# Designing a nanobody against TusB

The target is TusB, a sulfurtransferase complex subunit from Methylomonas.

Target sequence: MLHLLSQLPLQAEVFARMAPGDDIVLLDATVCGALRGHQDNRLLQQVMARACQVYAMRDMVEAYGLQAGRLLPGVEPIDYAGLVELTVKHPAIHSWC

Starting nanobody, numbered sequentially along the chain: QVQLQESGGGLVQAGGSLRLSCAASGTLSSDNYMGWYRQAPGKEREFVATIDSDGTAYYADSVKGRFTISRDNAKNTVYLQMNSLKPEDTAVYYCAVYDVELSDYYEDNRYWGQGTQVTVSS

This is the structural model for those sequences.
């Protein structure tokens, strides 16, 4: 399943629904949750330990000044082409607002 | 730093069982995941199972109901009991450790073992 997250703080209940092989995309200001040291890093690390992949939209990463080295290890910046590929990969998509 | 040593791989007939073990040496925080990935020839490494320090287990759909992961925290050892083995389970099995407190700064998320071969013949 593909999960789209657009609000902070990240909710533990939302992450509890994620299964191994799911992909997560941080949209808009949610990319700030992937700044090293942010209070929500623990939730992101726990889903990555469970074999989920976390992505952050590159344009928002740049807009918030989260240069290379400031992102939590394992979070991958993607552009809109990358997002389209994820929407093709997964039959089910869920937006969490 | 953490080093991992796998054992228990081998050749088995379809429908058979194997038990893999992986011992971790070095210091782990109290918040860690120990688990298994596998890589078949010509394919990418794929997730098999992981277990957190509280004993909560997570499985790939392809192995649910056939494989059981467990750990012994006193020995820092994770086990994978593989039952009802199929030829499709043939792969190199890698032990993996994700330490939530240690992987957030300078590491590649996980520590990896060197792998153990599992071959399932029909």
């Amino acid at each position: 399943m593909l999960h789209l997250l657009s609000q902070l703080p990240l909710q533990a209940e939302v992450f509890a629904r994620m299964a191994p092989g799911d992909d997560i995309v941080l949209l808009d200001a949610t990319v700030c949750g992937a700044l090293r040291g942010h209070q929500d890093n623990r939730l992101l690390q726990q889903v990555m330990a469970r074999a989920c992949q976390v992505y952050a939209m590159r344009d928002m990463v740049e807009a918030y000044g989260l240069q290379a080295g400031r992102l939590l290890p394992g979070v991958e910046p993607i552009d809109y082409a990358g997002l389209v590929e994820l929407t093709v990969k997964h039959p089910a998509i869920h937006s969490w607002c | 730093q953490v080093q991992l040593q796998e054992s228990g791989g081998g050749l088995v007939q379809a429908g058979g069982s194997l038990r893999l073990s992986c011992a971790a040496s070095g210091t782990l925080s109290s918040d860690n995941y120990m688990g298994w990935y596998r890589q078949a020839p010509g394919k990418e490494r794929e997730f098999v199972a992981t277990i957190d320090s509280d004993g909560t287990a997570y499985y790939a759909d392809s192995v649910k109901g056939r494989f059981t992961i467990s750990r012994d925290n006193a020995k820092n050892t994770v086990y994978l009991q593989m039952n009802s083995l199929k030829p499709e389970d043939t792969a190199v099995y890698y032990c993996a450790v994700y330490d939530v407190e240690l992987s957030d700064y300078y590491e590649d998320n996980r520590y990896w073992g060197q792998g153990t071969q599992v071959t399932v013949s029909s």

All structures and changes in binding described here are computed, not measured.

## Along the target's helix

What does V100I do in the binder's CDR3, where valine packs on target Q45 and hydrogen-bonds to it through the backbone? The mutation is computed to be favorable, and this design becomes the template, the running best on which further mutations are made. I100 keeps the valine's contacts and also reaches target R42 and Q46, probably because its extra carbon covers more of the helix.

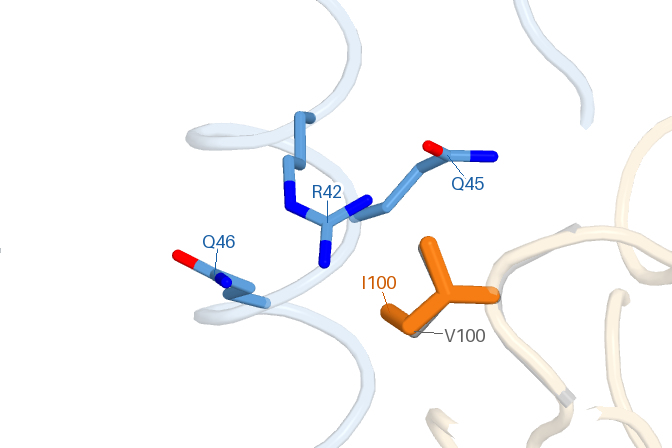
V100I beside target R42, Q45 and Q46, with the old side chain gray, the new one orange and target residues blue. Each close-up shows one of several predicted models, with close polar atoms joined by dashes; only those that persist from model to model count as bonds in the text.

Does L102D matter, given that this CDR3 leucine makes no lasting contact with the target? Computed binding is about the same, so the template stays. The aspartate also finds no partner, although binder D31 now packs on target R42 and binder Y33 on Q46.

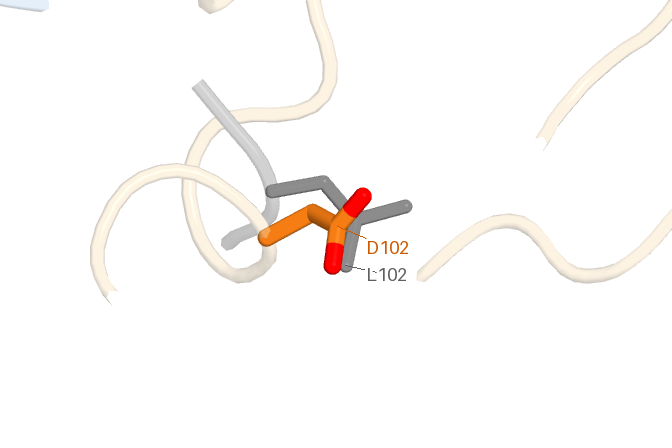
L102D, with no target residue near enough to draw.

How does T50G/Y59I fare in CDR2, where binder T50 grazes target A49 and R50, and Y59 grazes P20? It brings a large predicted loss and is dropped. No reliable pose emerges. Such light contacts hardly explain this, though glycine might loosen the strand that supports neighboring binder residues.

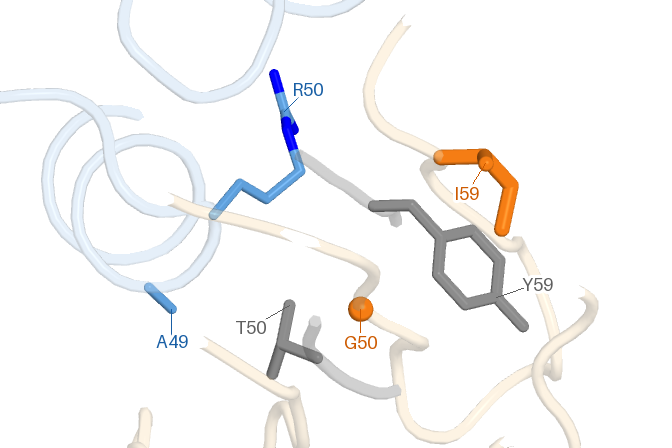
T50G/Y59I with target A49 and R50.

What about S103Y/R110W, when binder S103 hydrogen-bonds to target Q45 and R110 to the backbone of M48? The result is a predicted gain, and both mutations enter the template. Y103 has no stable contact, while W110 packs on target A49. Binder Y33 gains packing on Q46 and Y105 on R36, while Y98 loses M48. Covering the small, nonpolar A49 with an indole ring may outweigh the lost hydrogen bonds, but neither mutation is tested alone.

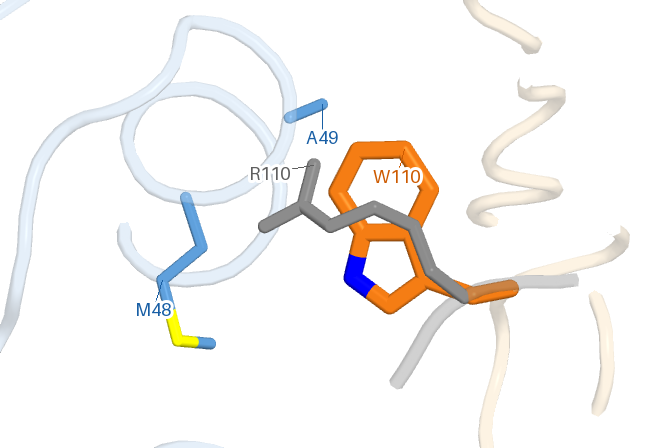
R110W with target M48 and A49.

## The binder's tyrosines and their surroundings

What follows from Y98L/Y105Q, where Y98 packs on target Q45 and A49, and Y105 packs on R36 with a backbone hydrogen bond as well? Computed binding goes down sharply, and the template is kept. L98 retains the same partners, but Q105 only brushes R36. New contacts from binder N109 to Q45 and W110 to M48 do not compensate. The loss of either broad aromatic surface could be responsible.

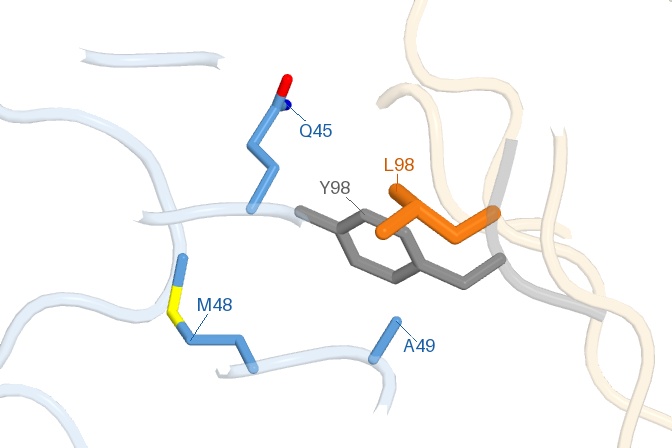
Y98L with target Q45, M48 and A49.

What happens when Y59F removes the hydroxyl from a binder tyrosine that only skims target P20? The prediction hardly moves, and the mutation is not retained. F59 skims P20 in the same way, suggesting that the hydroxyl contributes little.

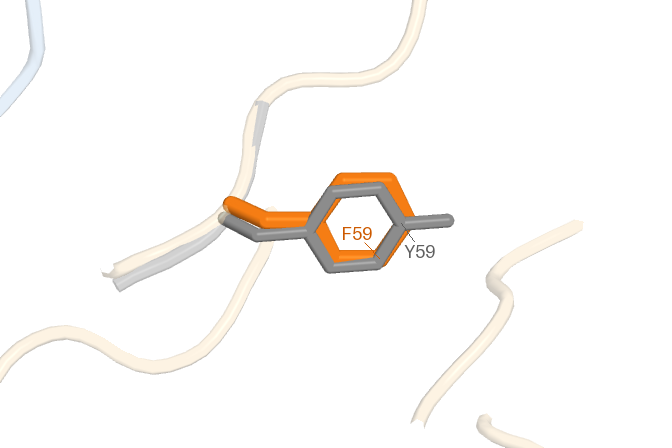
Y59F, with no target residue within drawing range.

Does D108N make a difference at a CDR3 position with no regular target partner? It is computed to be neutral, leaving the template unchanged. N108 lightly touches target P73, and binder Y103 picks up packing on R36 and P73. The charge at 108 appears dispensable.

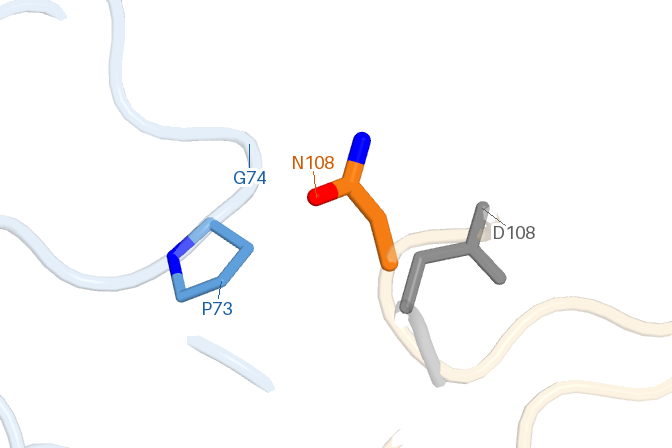
D108N with target P73 and G74.

How does Y33I/Y59Q turn out, with CDR1's Y33 lying across target Q46, A49 and R50, and Y59 at the edge of P20? The pair is computed to be strongly unfavorable and is set aside. The pose shifts: I33 keeps Q46 and A49 but misses R50, and Q59 loses touch with the target. Binder F47 gains packing on R50, while I100 loses Q46. Isoleucine may be too short to span what the ring covered, though the second mutation clouds that reading.

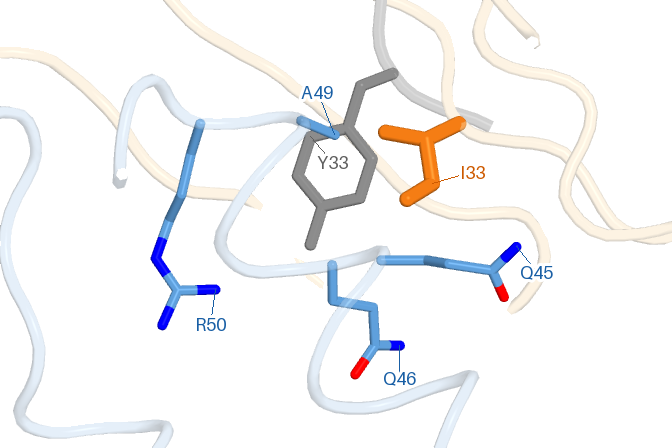
Y33I with target Q45, Q46, A49 and R50.

And Y33R/Y58F, which changes that same Y33 along with CDR2's Y58, another tyrosine resting on target R50? The predicted loss is large, so the template stands. The model cannot place this binder with confidence. Arginine at 33 could repel target R50, and the Y58 hydroxyl could also matter, but the effects cannot be separated.

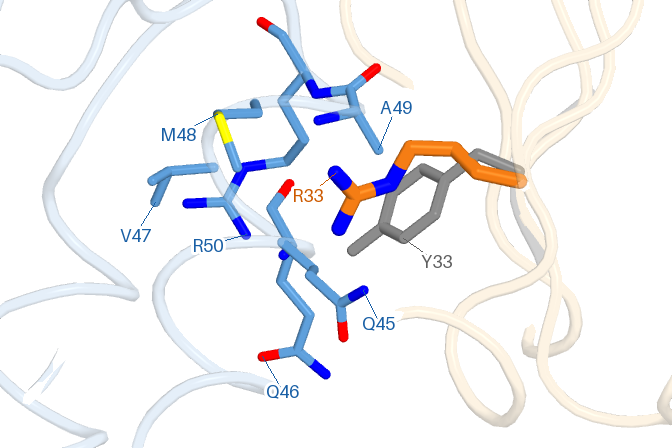
Y33R overlaid on the template's pose, with target Q45, Q46, V47, M48, A49 and R50.

## Around target R42, Q45 and R50

What comes of E101D, which shortens a CDR3 acid that has no consistent target contact? Computed binding stays level, and the template keeps E101. D101 does form a salt bridge with target R42. Such a pair may gain little if it competes with surrounding water.

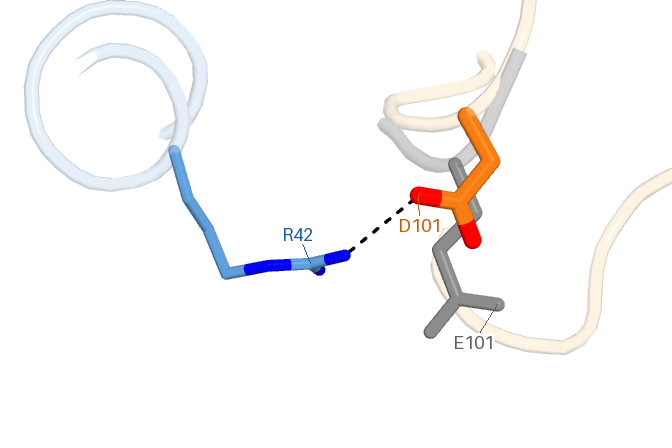
E101D with target R42.

What is the effect of Y58D/Y98L, replacing the binder rings that lie on target R50 and on Q45 and A49, respectively? Computed binding falls steeply, and neither mutation is kept. There is no dependable pose to inspect. Aspartate might seem a natural partner for R50, but it lacks the flat face that tyrosine offers an arginine. Y98L also appeared in an earlier large predicted loss, so Y58D cannot take the blame alone.

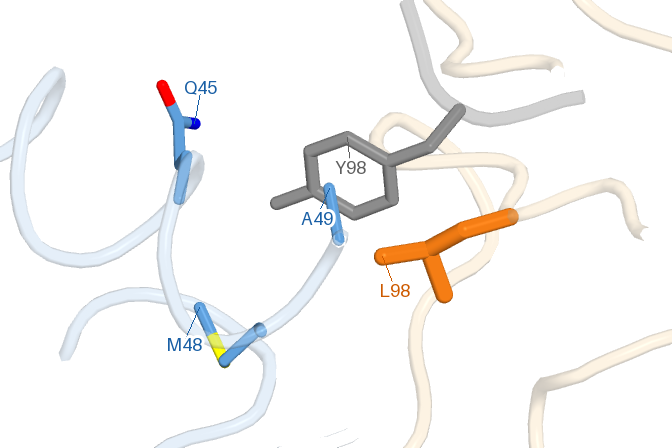
Y98L with target Q45, M48 and A49.

How does I100K play out, where the template's isoleucine packs on target Q45 and Q46? This single mutation is computed to be highly unfavorable, and I100 remains. The pose becomes uncertain. Lysine probably fits poorly because it replaces compact, branched packing with a flexible chain and a positive charge near target R42.

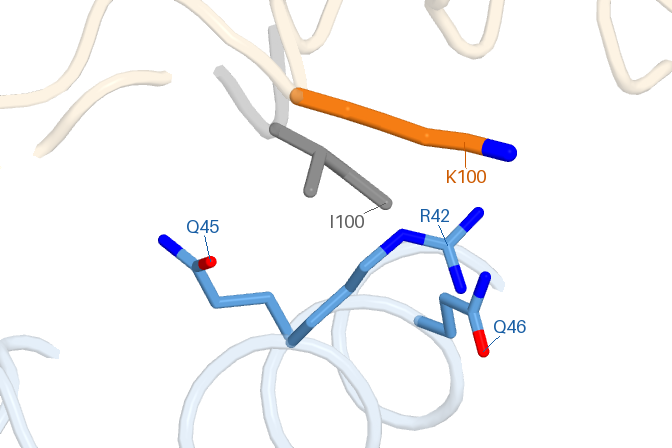
I100K overlaid on the template's pose, with target R42, Q45 and Q46.

What of Y58L/N109I, given that binder Y58 rests on target R50 and N109 just grazes Q45? A large predicted loss leaves the template in place. Again, no trustworthy pose is found. Leucine may be a poor substitute for a ring against arginine, although isoleucine at 109 also removes a polar group near Q45.

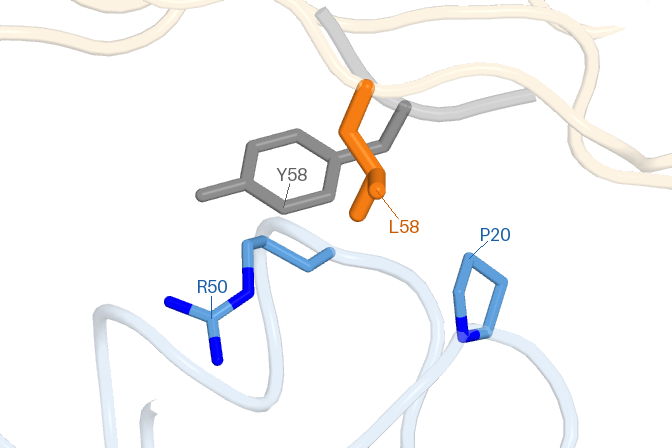
Y58L with target P20 and R50.

## Target Q45 and the loop regions

What happens with E101D/D104G, when neither CDR3 acid has a lasting target contact? Computed binding goes up, and this design becomes the template. D101 makes a backbone hydrogen bond to target Q45, and G104 makes one to R36. Binder Y106 also forms a backbone hydrogen bond to R36, E107 forms a salt bridge with it, and N109 hydrogen-bonds to Q45, while Y105 gives up its packing on R36.

Because E101D alone was neutral on the same template, D104G seems necessary, either by itself or together with D101. Glycine permits backbone angles that other residues resist, which may let the loop settle against R36.

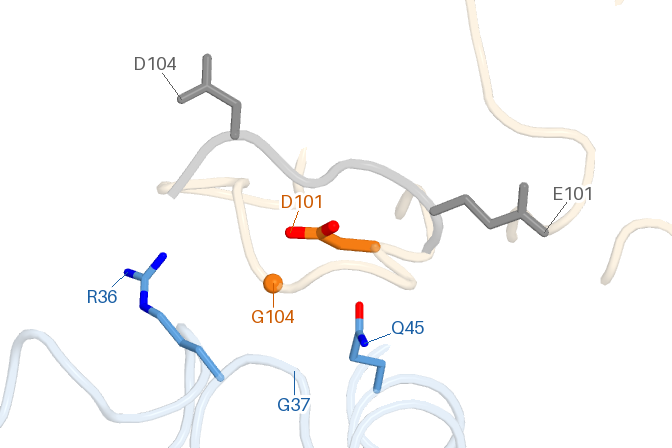
D104G/E101D with target R36, G37 and Q45, the earlier binder overlaid on the new pose.

Does Y103N change anything, with this binder tyrosine now only brushing target G37? There is essentially no predicted change, and Y103 stays. N103 brushes G37 too, so the ring seems to add little in this template.

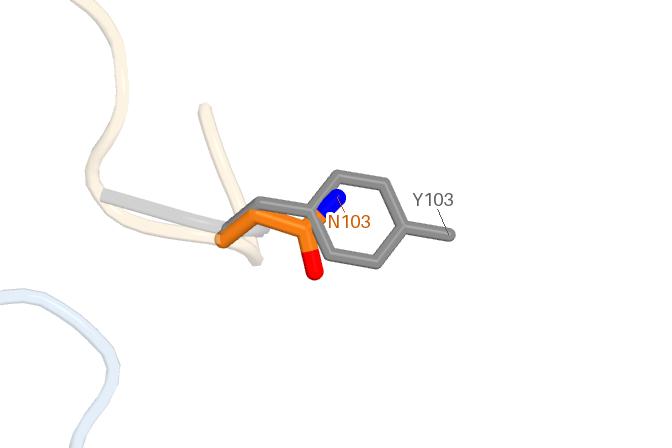
Y103N, with no target residue close enough to show.

How about Y59L, at the binder position that skims target P20? Computed binding holds steady, and the mutation is not carried forward. L59 makes the same faint contact. Since phenylalanine and leucine are both tolerated, the earlier paired losses may owe more to T50G and Y33I, though I59 and Q59 are never tested alone.

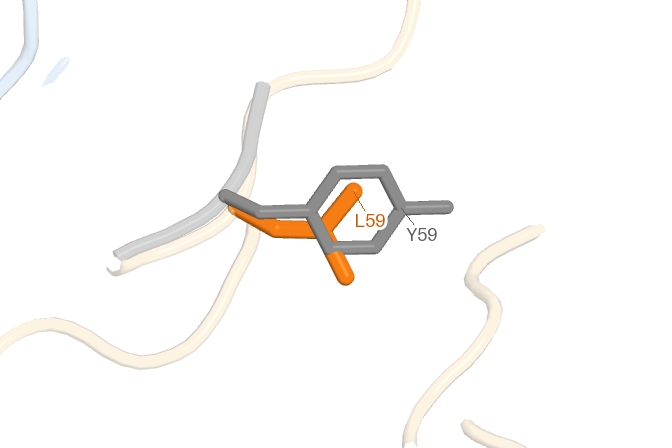
Y59L, with no target residue in drawing range.

What does Y98I do to a binder position that packs on target Q45 and A49? It is computed to be unfavorable, so Y98 is retained. I98 holds A49 but loses Q45, and binder Y106 loses its backbone hydrogen bond to R36. Binder D31 gains a hydrogen bond to Q46, I100 packs on R42, and Y103 bonds backbone to backbone with G37, yet these do not make up the difference. Together with the leucine designs, this suggests that tyrosine covers this patch better than a smaller aliphatic side chain.

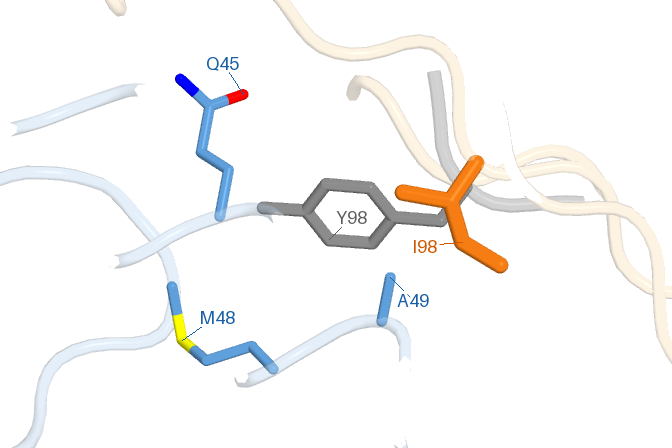
Y98I with target Q45, M48 and A49.

What results from E107S/N109Y, where binder E107 forms a salt bridge with target R36 and N109 hydrogen-bonds to Q45? The pair gives a predicted loss and is not adopted. S107 only grazes target P73, and Y109 packs on it. That packing apparently cannot replace the lost polar interactions.

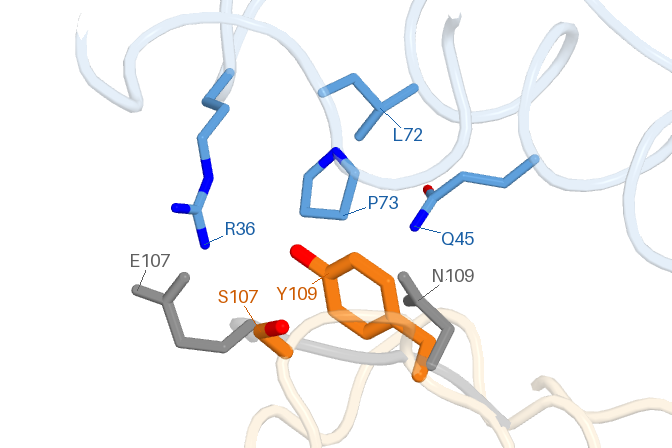
N109Y/E107S with target R36, Q45, L72 and P73.

How does I100W/Y106E fare, with binder I100 packing on target Q45 and Q46, and Y106 making a backbone hydrogen bond to R36? Computed binding drops sharply, and the template is unchanged. W100 packs on R42, Q45 and Q46, E106 keeps the backbone bond, and binder Y105 gains target N41, Q45 and L72. However, the hydrogen bonds from D101 and G104 and the E107 salt bridge disappear. The bulky tryptophan or the added charge may push the loop out of its arrangement.

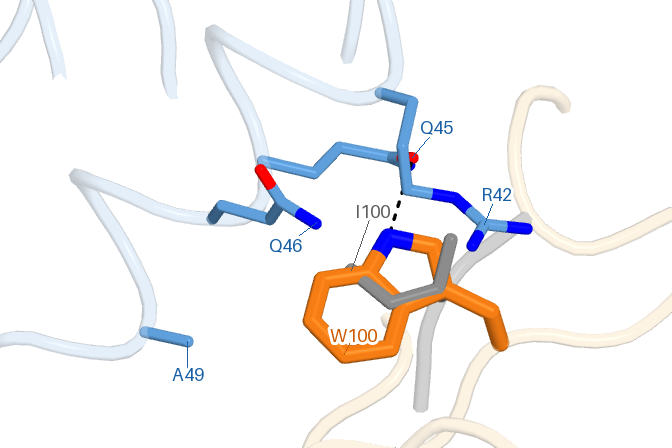
I100W with target R42, Q45, Q46 and A49.

## The interface as a whole

The best design overall carries V100I/E101D/S103Y/D104G/R110W. It shows a large predicted gain over the starting nanobody, with a confidently modelled interface.

Its sequence is: QVQLQESGGGLVQAGGSLRLSCAASGTLSSDNYMGWYRQAPGKEREFVATIDSDGTAYYADSVKGRFTISRDNAKNTVYLQMNSLKPEDTAVYYCAVYDIDLYGYYEDNWYWGQGTQVTVSS

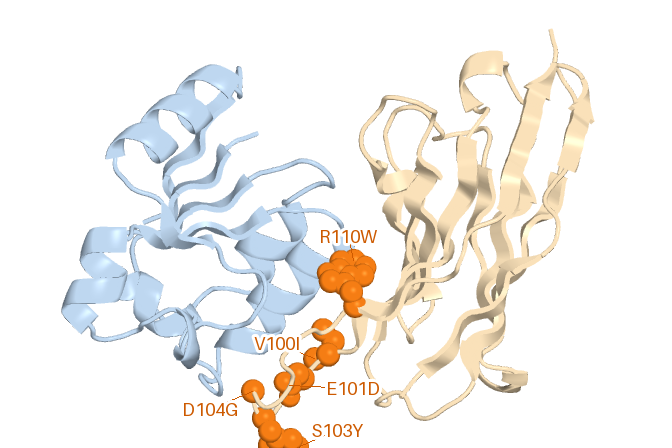
The final complex, with the target pale blue, the binder pale orange and side chains that differ from the start as orange spheres.

The predictions favor aromatic cover over the target helix from Q45 to R50, supplied by binder Y33, Y58, Y98 and W110. The evidence is most direct for Y98, since the others change only in pairs. Position 100 favors a medium-sized, branched hydrophobic residue, with isoleucine ahead of valine. Binder D31 pairs with target R42, and framework F47 packs on P20 and A51, though neither is varied.

Beside this packing, the predictions favor a CDR3 that offers polar partners: D101 and N109 for target Q45, and the G104 and Y106 backbones plus acidic E107 for R36. Binder positions 59, 102, 103 and 108 tolerate the single substitutions tried.

The predictions argue against lysine at 100, against replacing the central tyrosines with smaller or charged residues, and against adding bulk at the expense of the bonds to target R36 and Q45.